Interviewer: An aspartate, with an arginine next door, sits in the loop where this nanobody meets its target, bacterial serine acetyltransferase.

The target sequence is: MNWLNIYKEDLIRYNGHCNVFIRIWLFLYRKCCYENSSIFKVFYKIAFRLWSDRRGLEISTANPIGGGIYLGHAYNITINPNTRIGRNCNIHKGVVIGQENRGVRKGVPTIGNEVWIGINAAIVGNITIGDDVLIAPNTYVNRDIPSHSVVYGNPCIIKHRDCATEDYVSNKI

The starting binder is: QLQLVESGGGLVQAGGSMRLSCAASRNTYLYTVGWHRQAPGKQRELVAKILNEHPNYADSVKGRFTISRDNTKNTVYLQMNSLKVEDTAVYYCAATDTTEDEDYWGQGTQVTVSS

Predicted complex (target, then binder):
């Protein structure tokens, strides 16, 4: 897969308003995910780590997030490296996507397409989040979320809504 | 009350294929529907699950088993290919209501893989 095409998909999500920090971060992120050269890979990994550390972006290149990722207010975002995340997702400041170590939900999340994850939301455990899901700020998600849902609260409440991310997930690829 | 009925089990030679069906009494699109299995003397284990269009598989069956659903028939399928003797177990269909966190179980269907 051509990393440049995916990088361009990411930039489309910003509709020309991608600041310099995020533009460079996305470039390094996609290069690191898909670079095959051992010399260049080491170079981009070091650059990516240093650049990410400026804003506490703890996002691994091990499992590339789907094309068209939008980082909103990109500070202090932590994503477990084994997480799967689809296309056209929004991930905002303070979001944690993490591991559950106990019980029937031991493991990490799988997140579908067109998922809008609000500021400081936490998503944990071996759960499935479908497509077209709006997760409100400060929501704690530790259970399966069907497609076409609005999710809020702690413990979270799930409400069905057709086109749940309309007007939130913009400039989709 | 949601009712689940499994079918399609039986005897099959190693290397063979089999398809299990889980017929539900109503639409289960908003449920997490899964297949669990229990071999004699072993604990019940999750084999595969599906929510909406998103399947998930146990490592032991990845690449061999495929879970799918037909919403017009309220039925979830487990296609089992390249079967091994260790796949021998009673297979249970289970559904979890994602909003009420309530589980429903079928009665099970026996799958026996002979060498």
């Amino acid at each position: 897969m051509n990393w440049l095409n995916i990088y361009k998909e990411d930039l489309i999500r910003y509709n020309g308003h991608c600041n310099v920090f995020i533009r460079i971060w996305l470039f390094l992120y996609r290069k690191c995910c898909y670079e095959n050269s051992s010399i260049f890979k080491v170079f981009y990994k070091i650059a990516f780590r240093l650049w990410s550390d400026r804003r506490g972006l703890e996002i691994s290149t091990a499992n590339p997030i789907g094309g068209g990722i939008y980082l909103g207010h990109a500070y202090n975002i932590t994503i477990n490296p084994n997480t799967r995340i689809g296309r056209n997702c929004n991930i905002h400041k303070g979001v944690v996507i993490g591991q559950e170590n106990r019980g029937v939900r031991k493991g990490v999340p799988t997140i579908g397409n067109e998922v809008w994850i609000g500021i400081n939301a936490a998503i944990v455990g071996n759960i499935t989040i479908g497509d077209d899901v709006l997760i409100a700020p400060n929501t704690y998600v530790n259970r399966d979320i069907p497609s076409h849902s609005v999710v809020y609260g702690n413990p979270c409440i799930i409400k069905h809504r057709d086109c749940a991310t309309e007007d939130y997930v913009s400039n989709k690829i | 009350q949601l009712q689940l009925v499994e079918s399609g089990g039986g005897l099959v030679q190693a290397g063979g294929s089999m398809r299990l069906s889980c017929a539900a009494s109503r639409n289960t699109y908003l449920y997490t529907v899964g297949w669990h299995r229990q071999a004699p003397g072993k604990q019940r284990e999750l084999v595969a699950k599906i929510l909406n269009e998103h399947p998930n598989y146990a490592d032991s069956v990845k690449g061999r088993f495929t879970i799918s659903r037909d919403n017009t028939k309220n039925t979830v399928y487990l296609q089992m290919n390249s079967l091994k003797v260790e796949d021998t177990a009673v297979y249970y269909c289970a559904a979890t209501d994602t909003t009420e966190d309530e589980d429903y179980w079928g009665q099970g269907t026996q799958v026996t893989v002979s060498s």

How should we read its variants?

Designer: The structures and the changes in binding are all computed, and none is measured. Each step is compared with the reference, the best design so far. Numbering runs sequentially along each chain, without an antibody scheme, and swaps are always in the binder.

Interviewer: In CDR2, Glu53 has no steady partner, while His54 rests on the target's Thr128 and Gly130 and hydrogen-bonds to Asp131. True or false: E53D+H54F makes a weaker binder.

Designer: True, it is predicted to be weaker, and no reliable binding arrangement emerges. Phenylalanine cannot make histidine's hydrogen bond, which may matter, though either swap could be responsible.

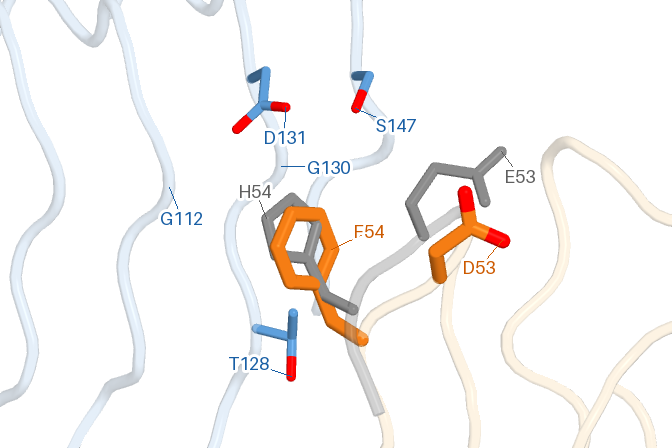
H54F+E53D near the target's Thr128, Gly130 and Asp131, with old side chains gray, new ones orange and target residues blue. These views use one predicted model apiece and draw its polar contacts as dashes; the text goes by what most predictions agree on, which may be fewer bonds.

Interviewer: Leu30 in CDR1 touches the target's Pro146. Asn52 in CDR2 touches it too and hydrogen-bonds to Ser147. Is L30D+N52Q likely to gain or lose affinity?

Designer: Likely neither; predicted affinity holds, and the reference stays. Asp30 has no lasting contact, but Gln52 keeps the bonds to the target's Ser147, presumably because it still offers an amide.

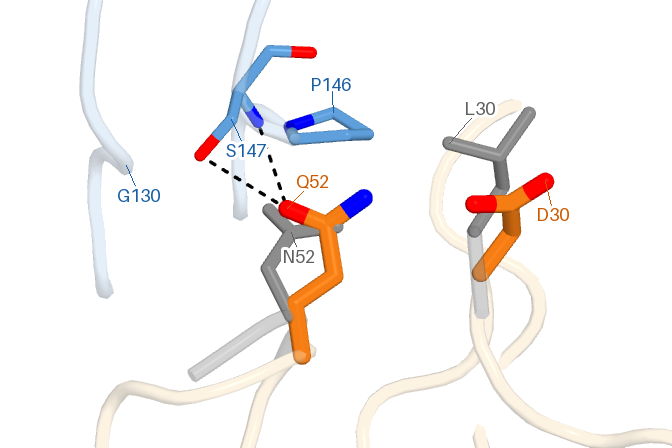
N52Q+L30D beside the target's Pro146 and Ser147.

Interviewer: Thr32 in CDR1 hydrogen-bonds to the target's Asp144, and Asp101 in CDR3 forms a salt bridge with its Arg105. True or false: with T32S+D101L, the binder no longer matches the reference.

Designer: True, it is expected to bind less well, and its placement becomes uncertain. Leucine cannot form a salt bridge, and serine lacks threonine's methyl group; either loss might count.

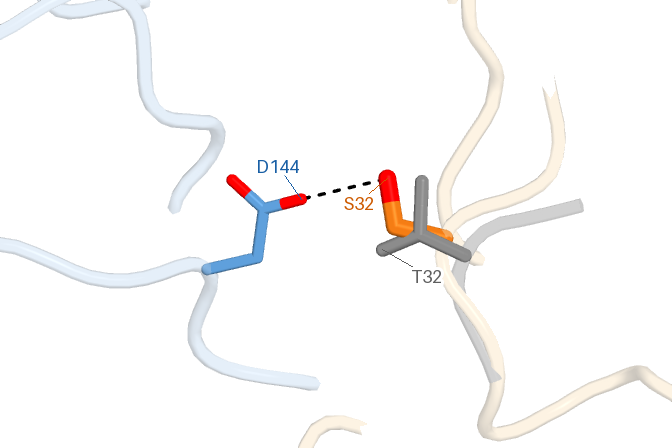
T32S beside the target's Asp144.

Interviewer: N52I+H54K replaces the binder's hydrogen-bond partners for the target's Ser147 and Asp131. Does it gain or lose affinity?

Designer: It loses predicted affinity. There are no dependable contacts to inspect, but isoleucine has no polar group to offer Ser147, and lysine may be a poor substitute for a flat ring.

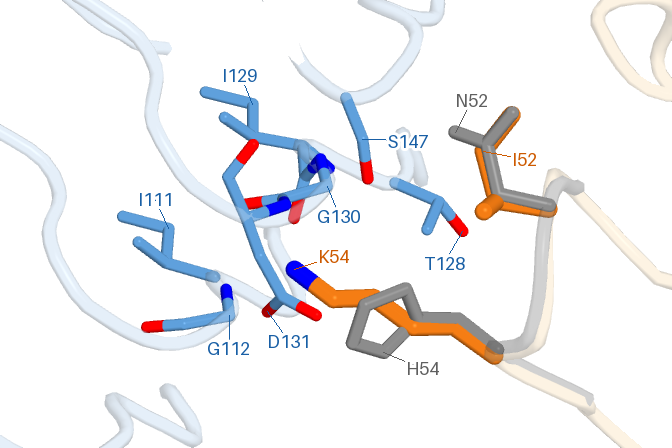
N52I+H54K laid onto the earlier design's pose, near the target's Thr128, Asp131 and Ser147.

Interviewer: T32N+D101E changes the residues facing the target's Asp144 and Arg105. True or false: binding weakens.

Designer: True, according to the prediction, which cannot place the binder with confidence. Polarity and charge are preserved, so I suspect shape, perhaps the fit of asparagine in threonine's place.

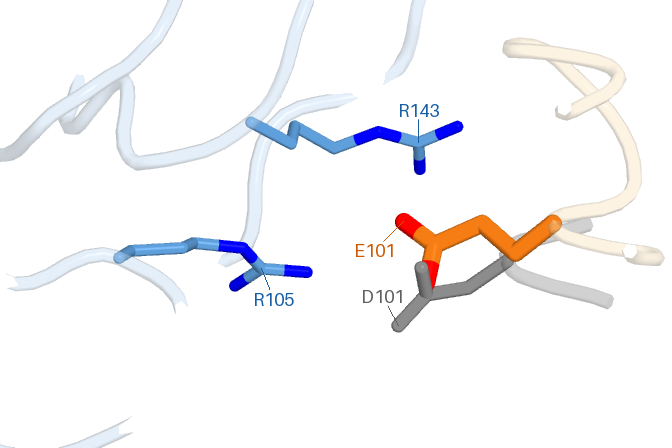
D101E near the target's Arg105 and Arg143.

Interviewer: Leu51 in CDR2 nestles against the target's Thr128, Asp144 and Pro146. Thr99 in CDR3 bonds through its backbone to the target's Arg143. How do you assess L51Y+T99E?

Designer: It is expected to lose affinity, with no well-defined complex. Tyrosine may be too bulky for leucine's niche, although the added negative charge could also contribute.

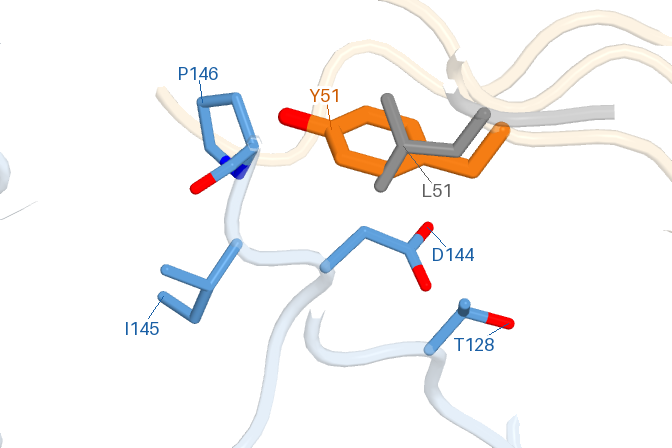
L51Y among the target's Thr128, Asp144 and Pro146.

Interviewer: The binder's Leu30 leans on the target's Pro146. Thr98 in CDR3 touches the target's Asp144 and bonds through its own backbone to Arg143. True or false: L30D+T98S falls short of the reference.

Designer: False; it is predicted to bind far better and becomes the reference. Asp30 touches Pro146 here, while Ser98 keeps threonine's contacts and adds a hydrogen bond to the backbone of Asp144. Shedding a methyl may let the hydroxyl settle into place, but the gain belongs to the pair.

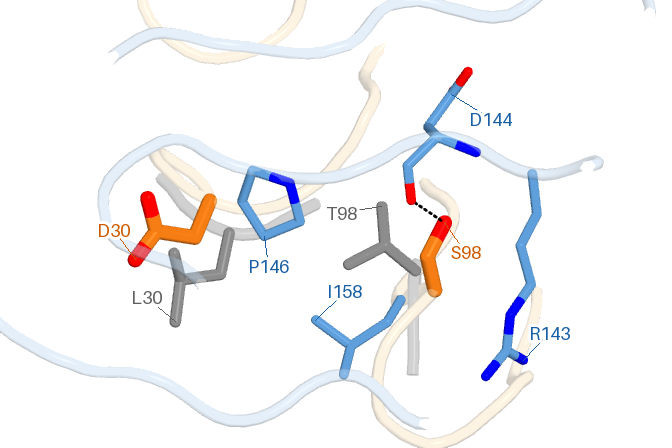
T98S+L30D beside the target's Arg143, Asp144 and Pro146.

Interviewer: In this reference, Asn56 in CDR2 hydrogen-bonds to the target's Thr110, and Leu51 keeps its niche. Does L51V+N56S gain or lose affinity?

Designer: It loses a great deal of predicted affinity. Val51 no longer reaches the target's Pro146, and Ser56 gives up the bond, merely grazing Thr128. The binder's Asp30 also leaves Pro146, though its Thr99 picks up the target's Ile158. Both replacements are probably too short.

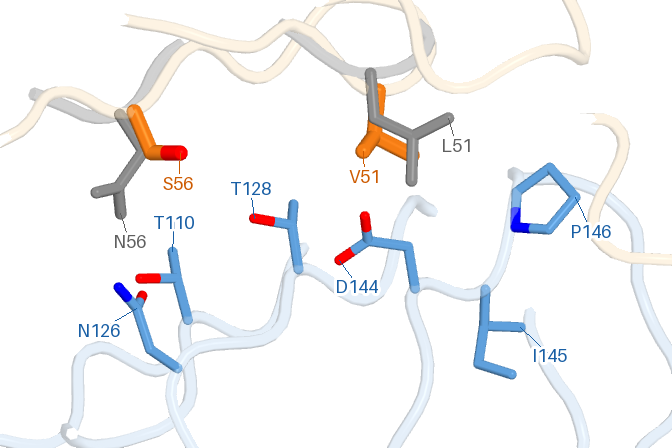
L51V+N56S near the target's Thr110, Thr128 and Pro146.

Interviewer: The binder's His54 touches the target's Thr128 and bonds to Asp131, while its Asn56 bonds to Thr110. True or false: H54R+N56T makes a weaker binder.

Designer: True, modelled binding weakens. Arg54 forms a salt bridge with Asp131 and touches the target's Gly112 and Thr128, but Thr56 only brushes Thr128. The new charge pair may not repay the loss of the ring and the Thr110 bond.

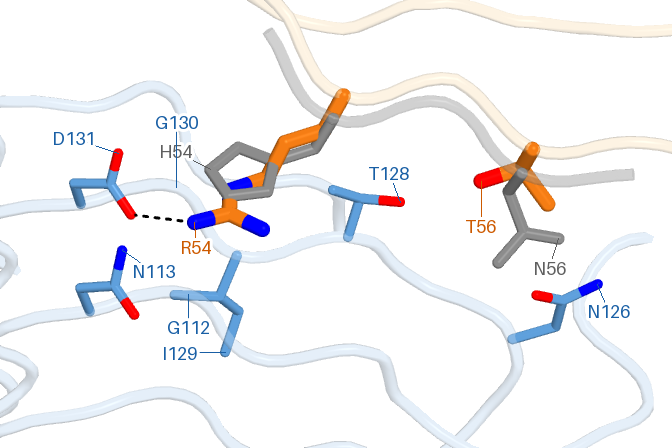
H54R+N56T near the target's Gly112, Thr128 and Asp131.

Interviewer: H54Y+D101E replaces that same histidine and the binder's Asp101, which now just skims the target's Arg143. Is a gain or a loss likely?

Designer: A gain is predicted, and both swaps carry forward. Tyr54 lies across the target's Gly112, Thr128, Gly130 and Asp131, still hydrogen-bonding to the last. Glu101 rests against Arg143 and forms a salt bridge with it. The binder's Asn56 also bonds to the target's Asn126, while its Asn52 sits less snugly on Ser147.

Glycines plausibly leave room for a broad ring, and glutamate reaches farther than aspartate. D101E also appears in an earlier losing pair, so its company seems to matter.

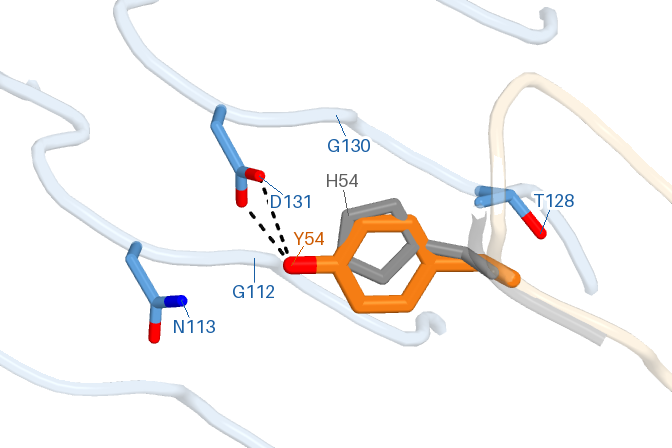
H54Y beside the target's Gly112, Thr128, Gly130 and Asp131.

Interviewer: L51W+N56Q enlarges the leucine lying against the target's Thr128, Asp144 and Pro146, and the asparagine bonded to its Asn126. True or false: this binds less well than the reference.

Designer: True, far less well in the prediction, with no trustworthy docking arrangement. Tryptophan may crowd the niche, as suspected for tyrosine, but glutamine's share is unknown.

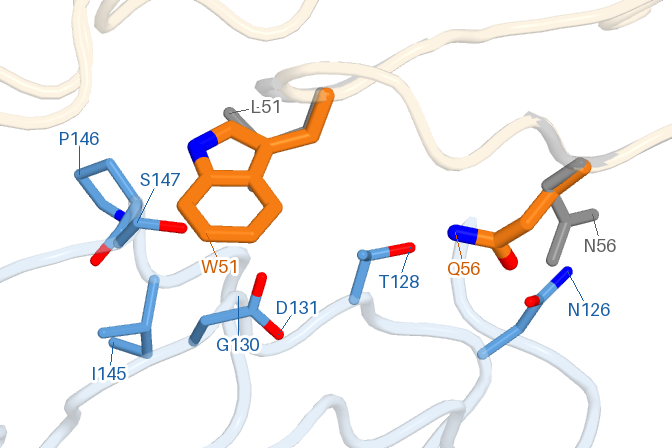
L51W+N56Q laid onto the earlier design's pose, near the target's Asn126, Thr128 and Pro146.

Interviewer: Pro55 in CDR2 and Asp103 in CDR3 have no consistent contact with the target. Does P55T+D103T gain or lose affinity?

Designer: Neither; computed affinity is about the same, so the reference stands. Neither threonine engages the target steadily, which probably explains the tolerance.

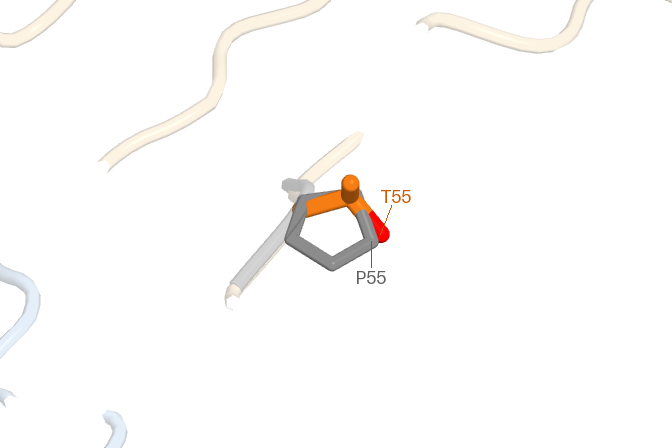
P55T, with no target residue close enough to be drawn.

Interviewer: The binder's Asn56 bonds to the target's Asn126, and its Thr99 lightly brushes the target's Pro146 and Ile158. True or false: N56K+T99F weakens binding.

Designer: False, predicted binding strengthens, and this becomes the reference. Lys56 lies along Asn126 and hydrogen-bonds to it, to the target's Thr110 and to the backbone of its Val108. Phe99 covers Pro146 and the target's strand residues Ile158, Lys159 and His160, and the binder's Ser98 now touches Pro146 too. Lysine's reach and phenylalanine's broad face may both help, though their contributions aren't separated.

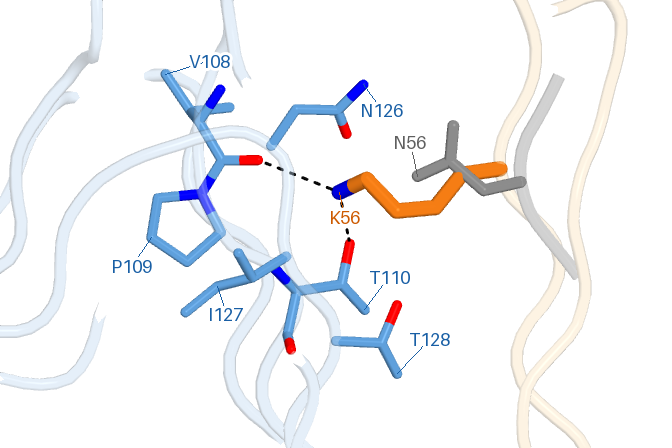
N56K near the target's Val108, Thr110 and Asn126.

Interviewer: The binder's Asp30 rests on the target's Pro146, and its Tyr54 spans the patch from Gly112 to Asp131. What is your assessment of D30Q+Y54H?

Designer: It is expected to lose affinity. Gln30 trades Pro146 for a bond to the backbone of the target's Ser147, against which the binder's Asn52 settles again. His54 keeps the Asp131 bond but misses Gly112. The lost surface contact may outweigh those additions.

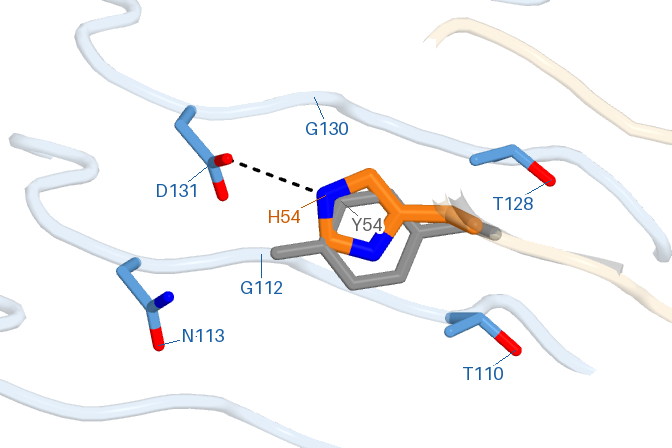
Y54H beside the target's Gly112, Thr128, Gly130 and Asp131.

Interviewer: The binder's Thr32 touches and bonds to the target's Asp144. Its Ser98 bonds to Arg143 and the Asp144 backbone, and touches Pro146. True or false: with T32Y+S98H, binding drops below the reference.

Designer: True, the predicted drop is large, and the binder's position cannot be pinned down. Rings probably do not fit where these small hydroxyl side chains approach the target loop, though either swap might do the damage.

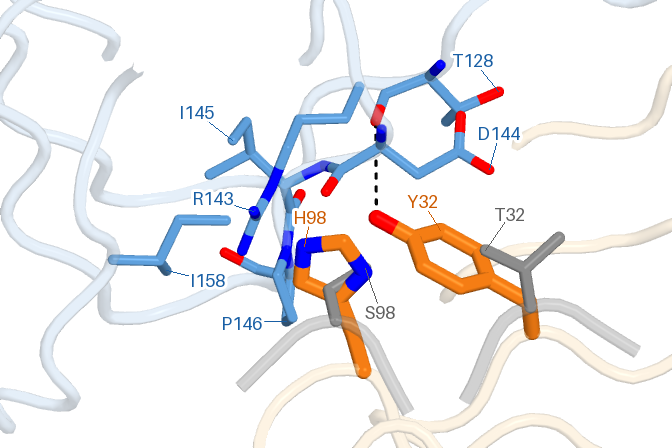
S98H+T32Y around the target's Arg143, Asp144 and Pro146.

Interviewer: S98G+E101Y replaces that serine and the binder's glutamate paired with the target's Arg143. Does it gain or lose affinity?

Designer: It loses heavily in the prediction. Gly98 keeps only the backbone bond to Arg143, and Tyr101 touches that arginine without a salt bridge. Losing the serine hydroxyl and the negative charge together is a plausible cause.

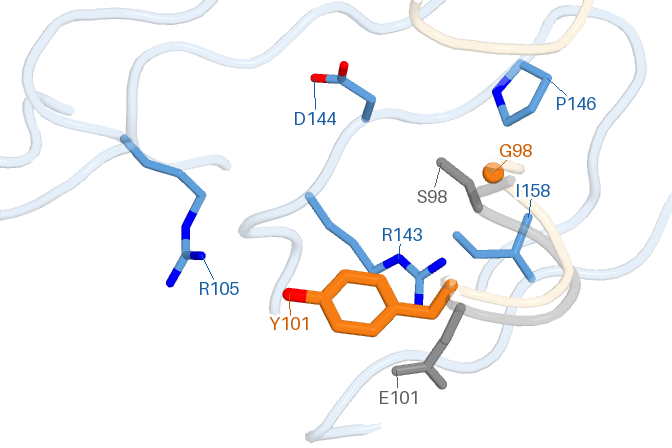
S98G+E101Y near the target's Arg143, Asp144 and Pro146.

Interviewer: Which design ranks highest overall?

Designer: The one carrying L30D+H54Y+N56K+T98S+T99F+D101E. It is predicted to bind far better than the start, with a confidently modelled interface.

Its sequence is: QLQLVESGGGLVQAGGSMRLSCAASRNTYDYTVGWHRQAPGKQRELVAKILNEYPKYADSVKGRFTISRDNTKNTVYLQMNSLKVEDTAVYYCAATDSFEEEDYWGQGTQVTVSS

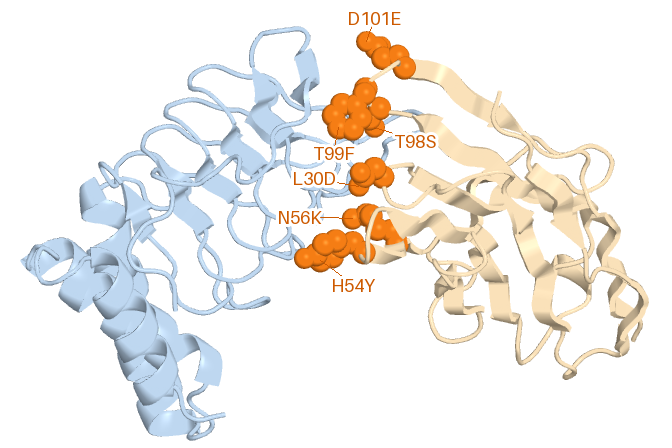
The whole final complex, with the target pale blue, the binder pale orange and side chains that differ from the start as orange spheres.

Interviewer: What does this target want from a binder?

Designer: The predictions favor a close fit around the target loop from Arg143 to Ser147. Its Asp144 takes hydrogen bonds from the binder's small Thr32 and Ser98, and a salt bridge from Lys49. On the binder, a medium-sized hydrophobic Leu51 joins Asp30 against the target's Pro146, an amide at position 52 serves Ser147, and a long acidic Glu101 reaches Arg143.

Around that core, they favor a hydrogen-bonding aromatic at binder position 54 for the glycines and Asp131, a long donor at 56 for Val108, Thr110 and Asn126, and a hydrophobic ring at 99 for the strand from Ile158 to His160.

They argue against rings at binder positions 32, 51 and 98, shorter side chains at 51 and 56, and removing the hydroxyl at 98 or the charge at 101. Because the swaps come in pairs, each single-position preference remains an inference.